The target is a MoaD/ThiS family protein from Chitinophagaceae.

Target sequence: MDITVLFFGQLAELADTNETVFQSVIDTDALKIQLQQKYPPFADAAYIIAVNKIVTDQNIPLFNGATVALLPPFSGG

Starting antibody Fv, numbered sequentially along each chain: VH: QVQLQQSGPELVRPGVSVKISCKGSGYNIAYYYTHWVKQSHAKSLEWIGVFLPGFDDINYNQKFKGRATMTVDKSSSTAYMELARLTSEDSAIYYCARLPEGHTGVPLRGYWGQGTSVTVSS VL: DIVLTQSPASLAVSLGQRATISCRASESVIYLGKNQLNWFQQKPGQPPKLLISAASKLASGVPARFIGSGSGTDFSLNIHPVEEDDTAMYFCQQSLRLPVTFGGGTKLEIK

A model of the two together, with the target as the first chain:
């Protein structure tokens, strides 16, 4: 079960990449934990999560082939 | 390594449009916000808008909405800003920029193009 | 819109002395404990250059004699000691809310 994570703006510099693949991620809460484990500065970063281009502030399930975008918070306008 | 290179100066008459290009190198333009900023004769800076192509996130300053049009050609890594119905008040230097996004807490470099001078002669 | 008011509009400072530039925001620019306030330097004929982000964090390659401070609505940029190369316009900028706004600028001259 693979999901693609896209890092936009300054978050890409925090992750030192524009995209990566995560495995065995069942929902967005699990993703947040794995992000902090792989990229410790994300523990302190503010960001917006969008799953398949839909912004969410709730925990939602992730399915194989999902694309998750991480955006700087001001972009949520 | 990141560079923003803008098109050259424009001298135009009132009522026409100008389209300014901004070629970004050393990064993938689709993942970054490209801002457009006007610097008037009095050195004041005024934000025109921002575009994030990879998420289709586009926002205009209301003052420029309907006159300014921002586009990006991902294949050439080039952003464009077109300003219509020019008046003498539009004579200025126009910048493209990647501004600090603020919410991450990471110290960053700001990246600005060299500026494009637009002169609207009466 | 968040209005940023800079003062003074211009100042002349002797070489080696301290320059202080203030920026006041019409409302707090704090988001999740972080000030969304940046400082830019613009030398004649050049684009702006980032000096300080998040009110107090030096940008890459900026010397430590540039000191940003303040929080919420009241911010300052201190330059000490002032060097000849510091002749420029200085702008504060907020990115908490769209539209992005800038202060009116402060011209620093070395006398």

Every verdict on binding here, like every structure, comes from computation rather than measurement.

The first variant carries heavy-chain Y33I, D57S and V106I, and is predicted to bind far less strongly than the starting design, which remains the template. In the template, heavy-chain Tyr33 of CDR-H1 rests against target Pro72 and Phe74, Val106 of CDR-H3 meets target Leu14, and Asp57 of CDR-H2 only grazes target Ser75. The variant cannot be placed reliably on the target, so its contacts are unknown. Losing an aromatic face beside proline and phenylalanine rings is a plausible cause, though the mutations cannot be judged separately.

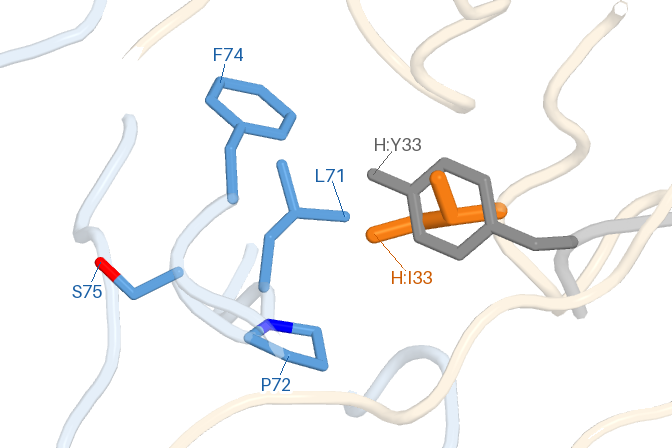
Heavy-chain Y33I, with the old side chain in gray, the new one in orange, and target Leu71, Pro72, Phe74 and Ser75 in blue. Dashes in these pictures mark polar contacts in a single prediction; only those that persist from model to model count as bonds in the text.

Set against the template, heavy-chain Y31F, Y33G and R98L come out far worse in the prediction. Again, no dependable complex emerges. In the template, heavy-chain Tyr31 lies against target Phe8 and Asn18 and shares a backbone hydrogen bond with target Gly9, while heavy-chain Arg98 forms a salt bridge with target Glu13. Phenylalanine preserves the ring at position 31, so the likelier costs are the missing side chain at 33 and the missing charge at 98.

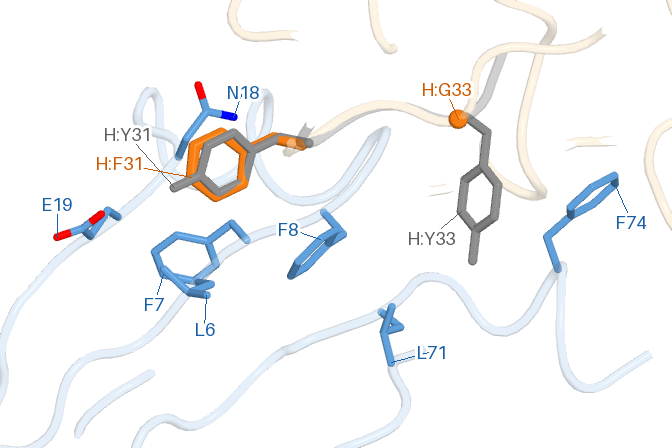
Heavy-chain Y31F and Y33G, with target residues including Phe8, Asn18, Leu71 and Phe74.

Versus the template, the variant with heavy-chain G54S, D56Y and D57V is predicted to bind worse. All these positions lie in CDR-H2. Ser54 settles against target Phe8, which the glycine hardly reaches, but Tyr56 and Val57 give up the aspartates' faint contacts with target Lys53 and Ser75. Elsewhere, heavy-chain Tyr33 gains a hydrogen bond to the backbone of target Pro72, and heavy-chain Tyr32 leaves target Ala12. Removing negative charge near a target lysine may outweigh the added packing.

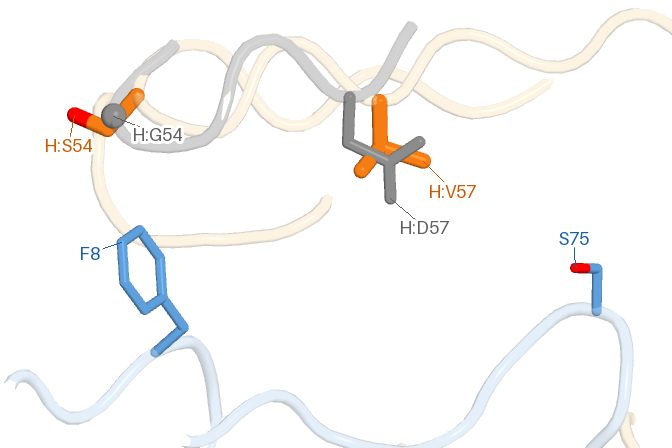
Heavy-chain G54S and D57V, with target Phe8 and Ser75.

With the template as the baseline, heavy-chain Y33R, F55G and T104M sharply lower predicted affinity. Phe55 of CDR-H2 covers a largely nonpolar target patch made of Phe8, Ala50, Lys53, Ala69 and Leu71, and glycine leaves it almost bare. Arg33 exchanges the tyrosine's packing for a hydrogen bond to the backbone of target Pro72. In CDR-H3, Met104 makes fuller contact than threonine, reaching target Gln10, Leu11, Leu14 and Pro72. That gain apparently cannot repay the loss of the aromatic rings.

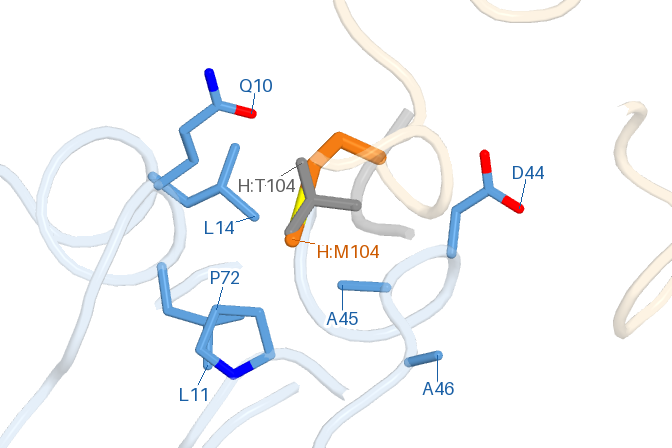
Heavy-chain T104M, with target residues including Gln10, Leu11, Leu14 and Pro72.

Binding is next modelled for heavy-chain A30M, R98S and T104D, which together weaken it. Met30, like alanine, only brushes target Phe8. Ser98 loses the salt bridge to target Glu13, although heavy-chain Arg109 steps in to pair with that glutamate. Asp104 has no lasting contact, and heavy-chain His103 and Leu108 lose their holds on target Ala46 and Gln10, respectively. A substitute salt bridge seems insufficient when other parts of CDR-H3 loosen.

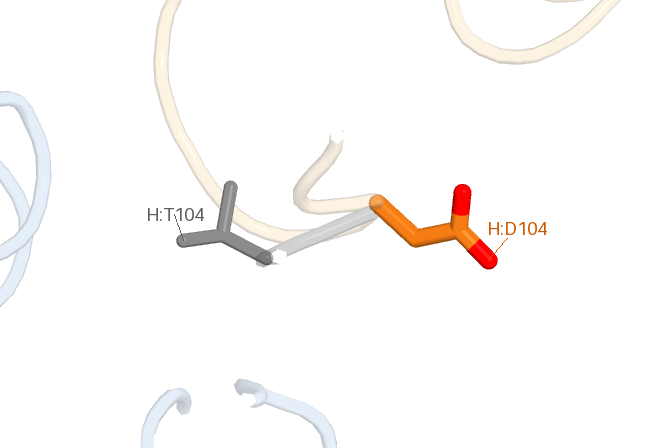
Heavy-chain T104D, with the template binder superimposed on the variant's pose.

Relative to the template, heavy-chain A30F, H103W and L108T seem to leave predicted complex formation about the same, and they are not kept. Phe30 stays at the fringe of target Phe8, and Thr108 touches target Gln10 more lightly than leucine does. Trp103 retains the histidine's hydrogen bond with target Ala46. Because that bond joins backbone to backbone, it needs no particular side chain, which may explain the tolerance.

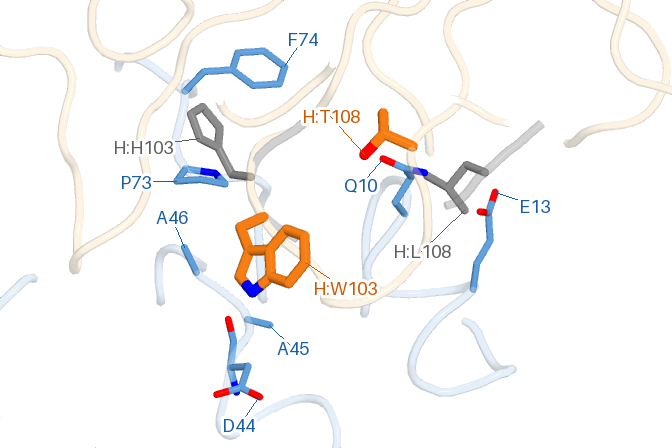
Heavy-chain H103W and L108T, with target residues including Gln10, Asp44 and Ala46.

When heavy-chain Y32F, Y33H and T104W are assessed, the variant is expected to bind much less strongly than the template. Phe32 stays on target Gly9 but trades target Ala12 for Glu13. His33 keeps target Pro72 and hydrogen-bonds to Ser75, yet no longer packs against Phe74. Trp104 leans on target Ala45 and Ala46, while the backbone bond from heavy-chain His103 to Ala46 disappears. The smaller ring at 33 may be a poor stand-in for tyrosine, and the bulky tryptophan may displace its own loop.

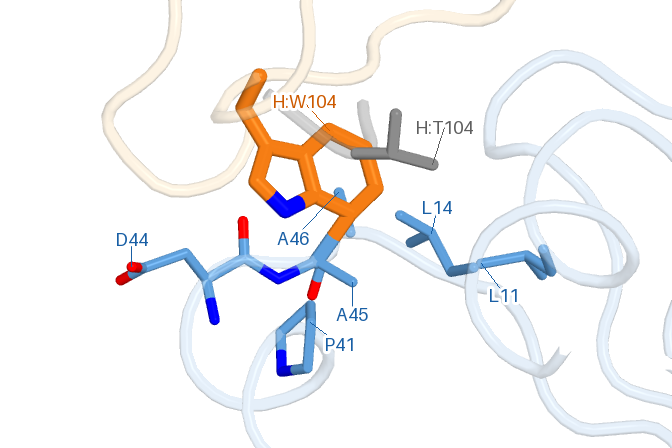
Heavy-chain T104W near target Leu14, Asp44, Ala45 and Ala46, with the template binder superimposed on the variant's pose.

Compared with the template, heavy-chain P100L with light-chain K34Y and V100Y comes out better in the prediction, and this variant becomes the template. Light-chain Val100 in CDR-L3 has no stable partner on the target, whereas tyrosine there reaches target Phe74. Heavy-chain Leu100 skims target Gln10 just as proline does. Light-chain Tyr34 in CDR-L1 gives up the lysine's hydrogen bond to the backbone of target Asp44, and heavy-chain His103 loses its bond with target Ala46. The added aromatic packing on Phe74 is the most evident explanation, although no variant tests it alone.

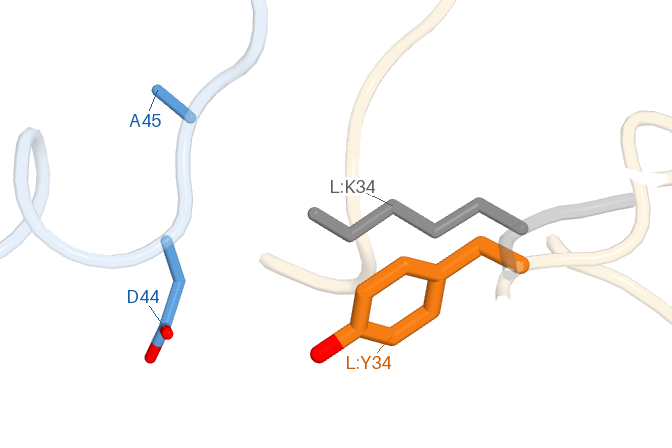
Light-chain K34Y, with target Asp44 and Ala45.

Versus this new template, the variant with heavy-chain Y32R, H103R and G105P is predicted to bind better, so these mutations are carried forward too. Arg32 keeps the tyrosine's contact with target Gly9 and its hydrogen bond to Asn18, and replaces packing on Ala12 with a salt bridge to Glu13. Arg103 restores the backbone bond with target Ala46 and also hydrogen-bonds to the backbone of Asp44. Pro105 lies against target Leu14, Asp44 and Ala45, where glycine has no lasting contact.

Nearby, heavy-chain Tyr31 gains a hydrogen bond to target Glu19, and heavy-chain Thr104 takes over from Leu108 against target Gln10. Positive charge plausibly suits this acidic part of the target, and proline may stiffen CDR-H3 while adding nonpolar surface, but the credit belongs to the set.

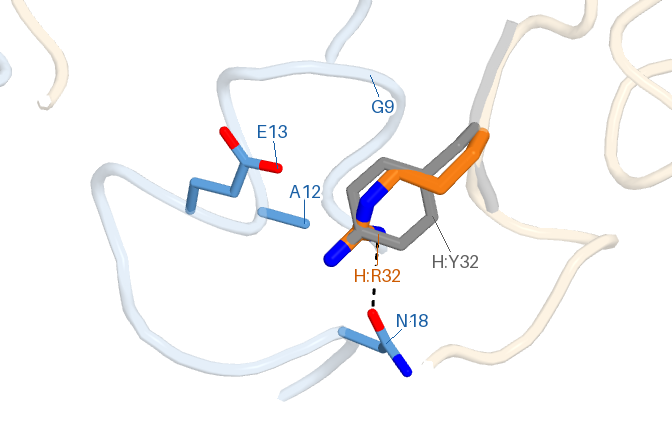
Heavy-chain Y32R, with target Gly9, Ala12, Glu13 and Asn18.

Taking the updated template as the baseline, heavy-chain N28S, Y31D and R98K greatly reduce computed affinity. Asp31 keeps nothing of the tyrosine's network, which includes packing on target Leu6, Phe8 and Asn18 and hydrogen bonds with Gly9 and Glu19. Ser28 loses a glancing contact with target Asn18. The antibody also adopts a different pose, with Lys98 paired to target Asp16 instead of Glu13. A short, negative side chain at 31 is probably ill suited to a hydrophobic surface bordered by glutamate.

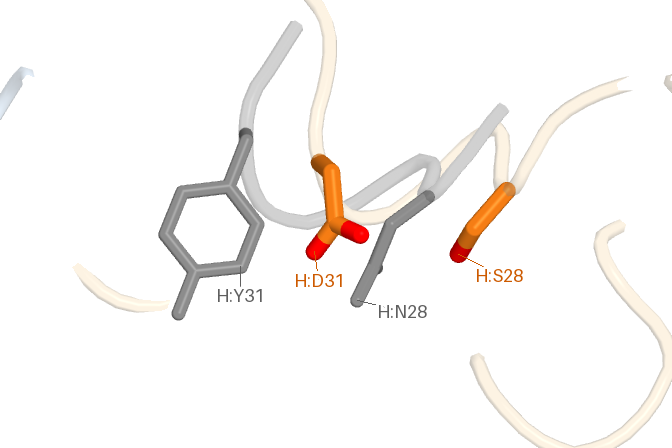
Heavy-chain Y31D and N28S, with the template binder superimposed on the variant's pose.

Binding is evaluated for heavy-chain G102P and R109F with light-chain L96F, which are predicted to hurt it badly. In the template, heavy-chain Gly102 just reaches target Pro73, Arg109 has no persistent target contact, and light-chain Leu96 brushes target Phe74 and Ser75. These sparse contacts do not explain so large a loss, and the variant yields no trustworthy pose. One possibility is that CDR-H3 needs a backbone shape at 102 that glycine allows and proline forbids.

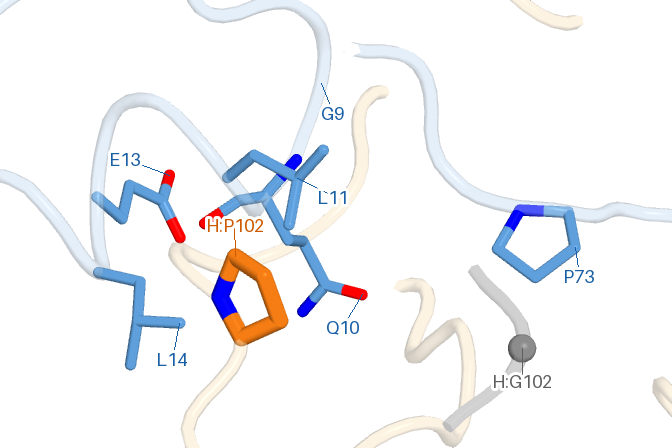
Heavy-chain G102P near target Gly9, Gln10, Leu11 and Pro73, with the variant superimposed on the template's pose.

Relative to the template, heavy-chain Y31P with light-chain Y34V and R97A seems to strongly disfavor the modelled complex. Pro31 retains contact with target Phe8 and the backbone bond with Gly9, but loses Leu6, Asn18 and Glu19. The light-chain mutations remove only marginal contacts, with target Asp44 from position 34 and with target Ser75 and Gly76 from position 97. This suggests that the reach and hydroxyl of heavy-chain Tyr31 matter beyond its backbone bond.

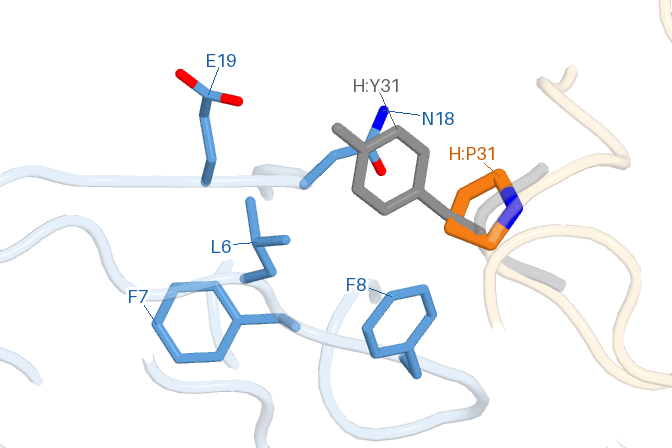
Heavy-chain Y31P, with target Leu6, Phe7, Phe8, Asn18 and Glu19.

When heavy-chain L100I is assessed with light-chain Y31H and R97Y, the variant is predicted to bind about as strongly as the template, which stays in place. Heavy-chain Ile100 remains at the edge of target Gln10. Light-chain His31 has less contact with target Pro73 than tyrosine does, while light-chain Tyr97 sits more fully on target Ser75. Around target Gln10, heavy-chain Leu99 and Leu108 gain contacts as Glu101 and Thr104 lose packing. These small exchanges appear to cancel.

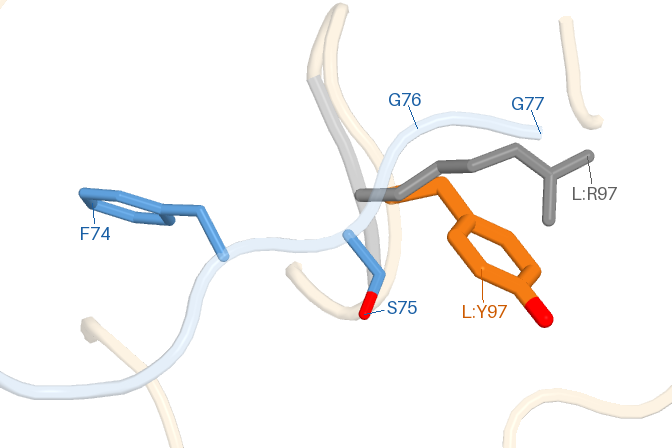
Light-chain R97Y, with target Phe74, Ser75, Gly76 and Gly77.

Set beside the template, heavy-chain L100N, R103N and P105K come out roughly equivalent in the prediction and are not adopted. Asn100 still hardly meets target Gln10. Asn103 hydrogen-bonds to the backbone of target Ala46 but drops the arginine's bond to Asp44. Lys105 keeps packing on target Leu14 and Asp44, loses Ala45, and adds a salt bridge to Asp44. Lysine's hydrocarbon stem and charged tip may together make up for what proline and arginine supply.

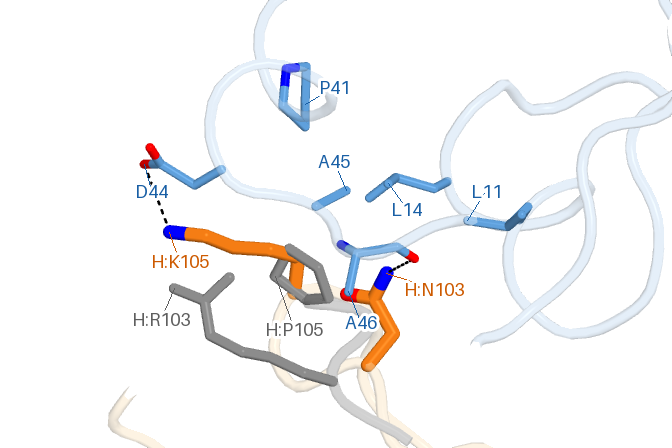
Heavy-chain R103N and P105K, with target residues including Leu14, Asp44, Ala45 and Ala46.

Versus the template, the variant with heavy-chain R32K and Y33S and light-chain Y34F is predicted to bind far worse. It has no reliable pose from which to read new contacts. Lysine keeps the charge with which heavy-chain Arg32 meets target Glu13, and light-chain Tyr34 only grazes target Asp44. Serine, however, removes the ring that heavy-chain Tyr33 lays against target Gly9, Pro72 and Phe74. That is the likeliest cause, since every variant that replaces this tyrosine fares far worse, albeit always alongside other mutations.

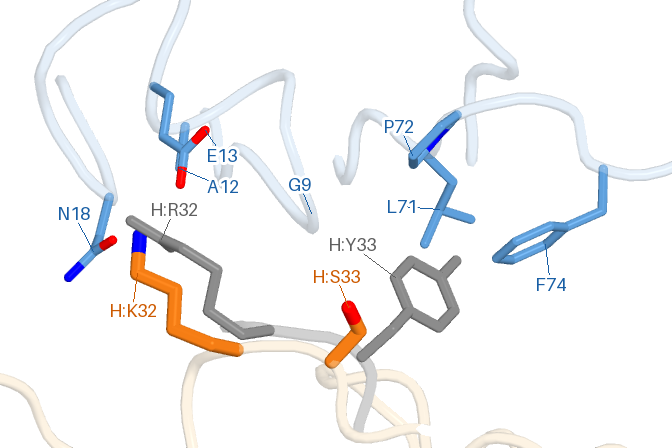
Heavy-chain R32K and Y33S near target Gly9, Glu13, Pro72 and Phe74, with the variant superimposed on the template's pose.

The best design overall combines heavy-chain Y32R, P100L, H103R and G105P with light-chain K34Y and V100Y. It is predicted to bind better than the starting antibody, and its interface is modelled with confidence.

Final sequence: VH: QVQLQQSGPELVRPGVSVKISCKGSGYNIAYRYTHWVKQSHAKSLEWIGVFLPGFDDINYNQKFKGRATMTVDKSSSTAYMELARLTSEDSAIYYCARLLEGRTPVPLRGYWGQGTSVTVSS VL: DIVLTQSPASLAVSLGQRATISCRASESVIYLGYNQLNWFQQKPGQPPKLLISAASKLASGVPARFIGSGSGTDFSLNIHPVEEDDTAMYFCQQSLRLPYTFGGGTKLEIK

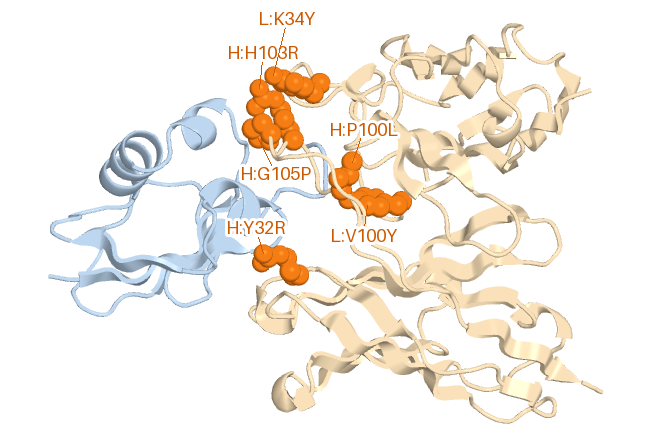
The whole final complex, with the target in pale blue, the binder in pale orange and the side chains that differ from the start as orange spheres.

Against this target, the predictions favor aromatic side chains over the surfaces around target Phe8 and Phe74. Heavy-chain Tyr31 and Phe55, supported by Leu52, cover the first. Heavy-chain Tyr33 and light-chain Leu98 and Tyr100 gather around the second. They also favor positive charge facing target Glu13, supplied by heavy-chain Arg32 and Arg98.

In heavy-chain CDR-H3, the favored arrangement has Glu101 hydrogen-bonded with target Gln10, residue 103 bonded to the target backbone at Ala46, and Thr104, Pro105 and Val106 against target Leu14. There is some freedom here: position 100 accepts leucine, isoleucine or asparagine, and asparagine at 103 with lysine at 105 does about as well as arginine with proline.

Because the mutations come in groups, the cautions are inferences. On the heavy chain, the predictions disfavor variants that replace Tyr31, Tyr33 or Arg98, strip the ring from Phe55, put proline at 102, or place a bulky or acidic residue at 104. They favor keeping the aromatic core intact while adding packing and complementary charge around it.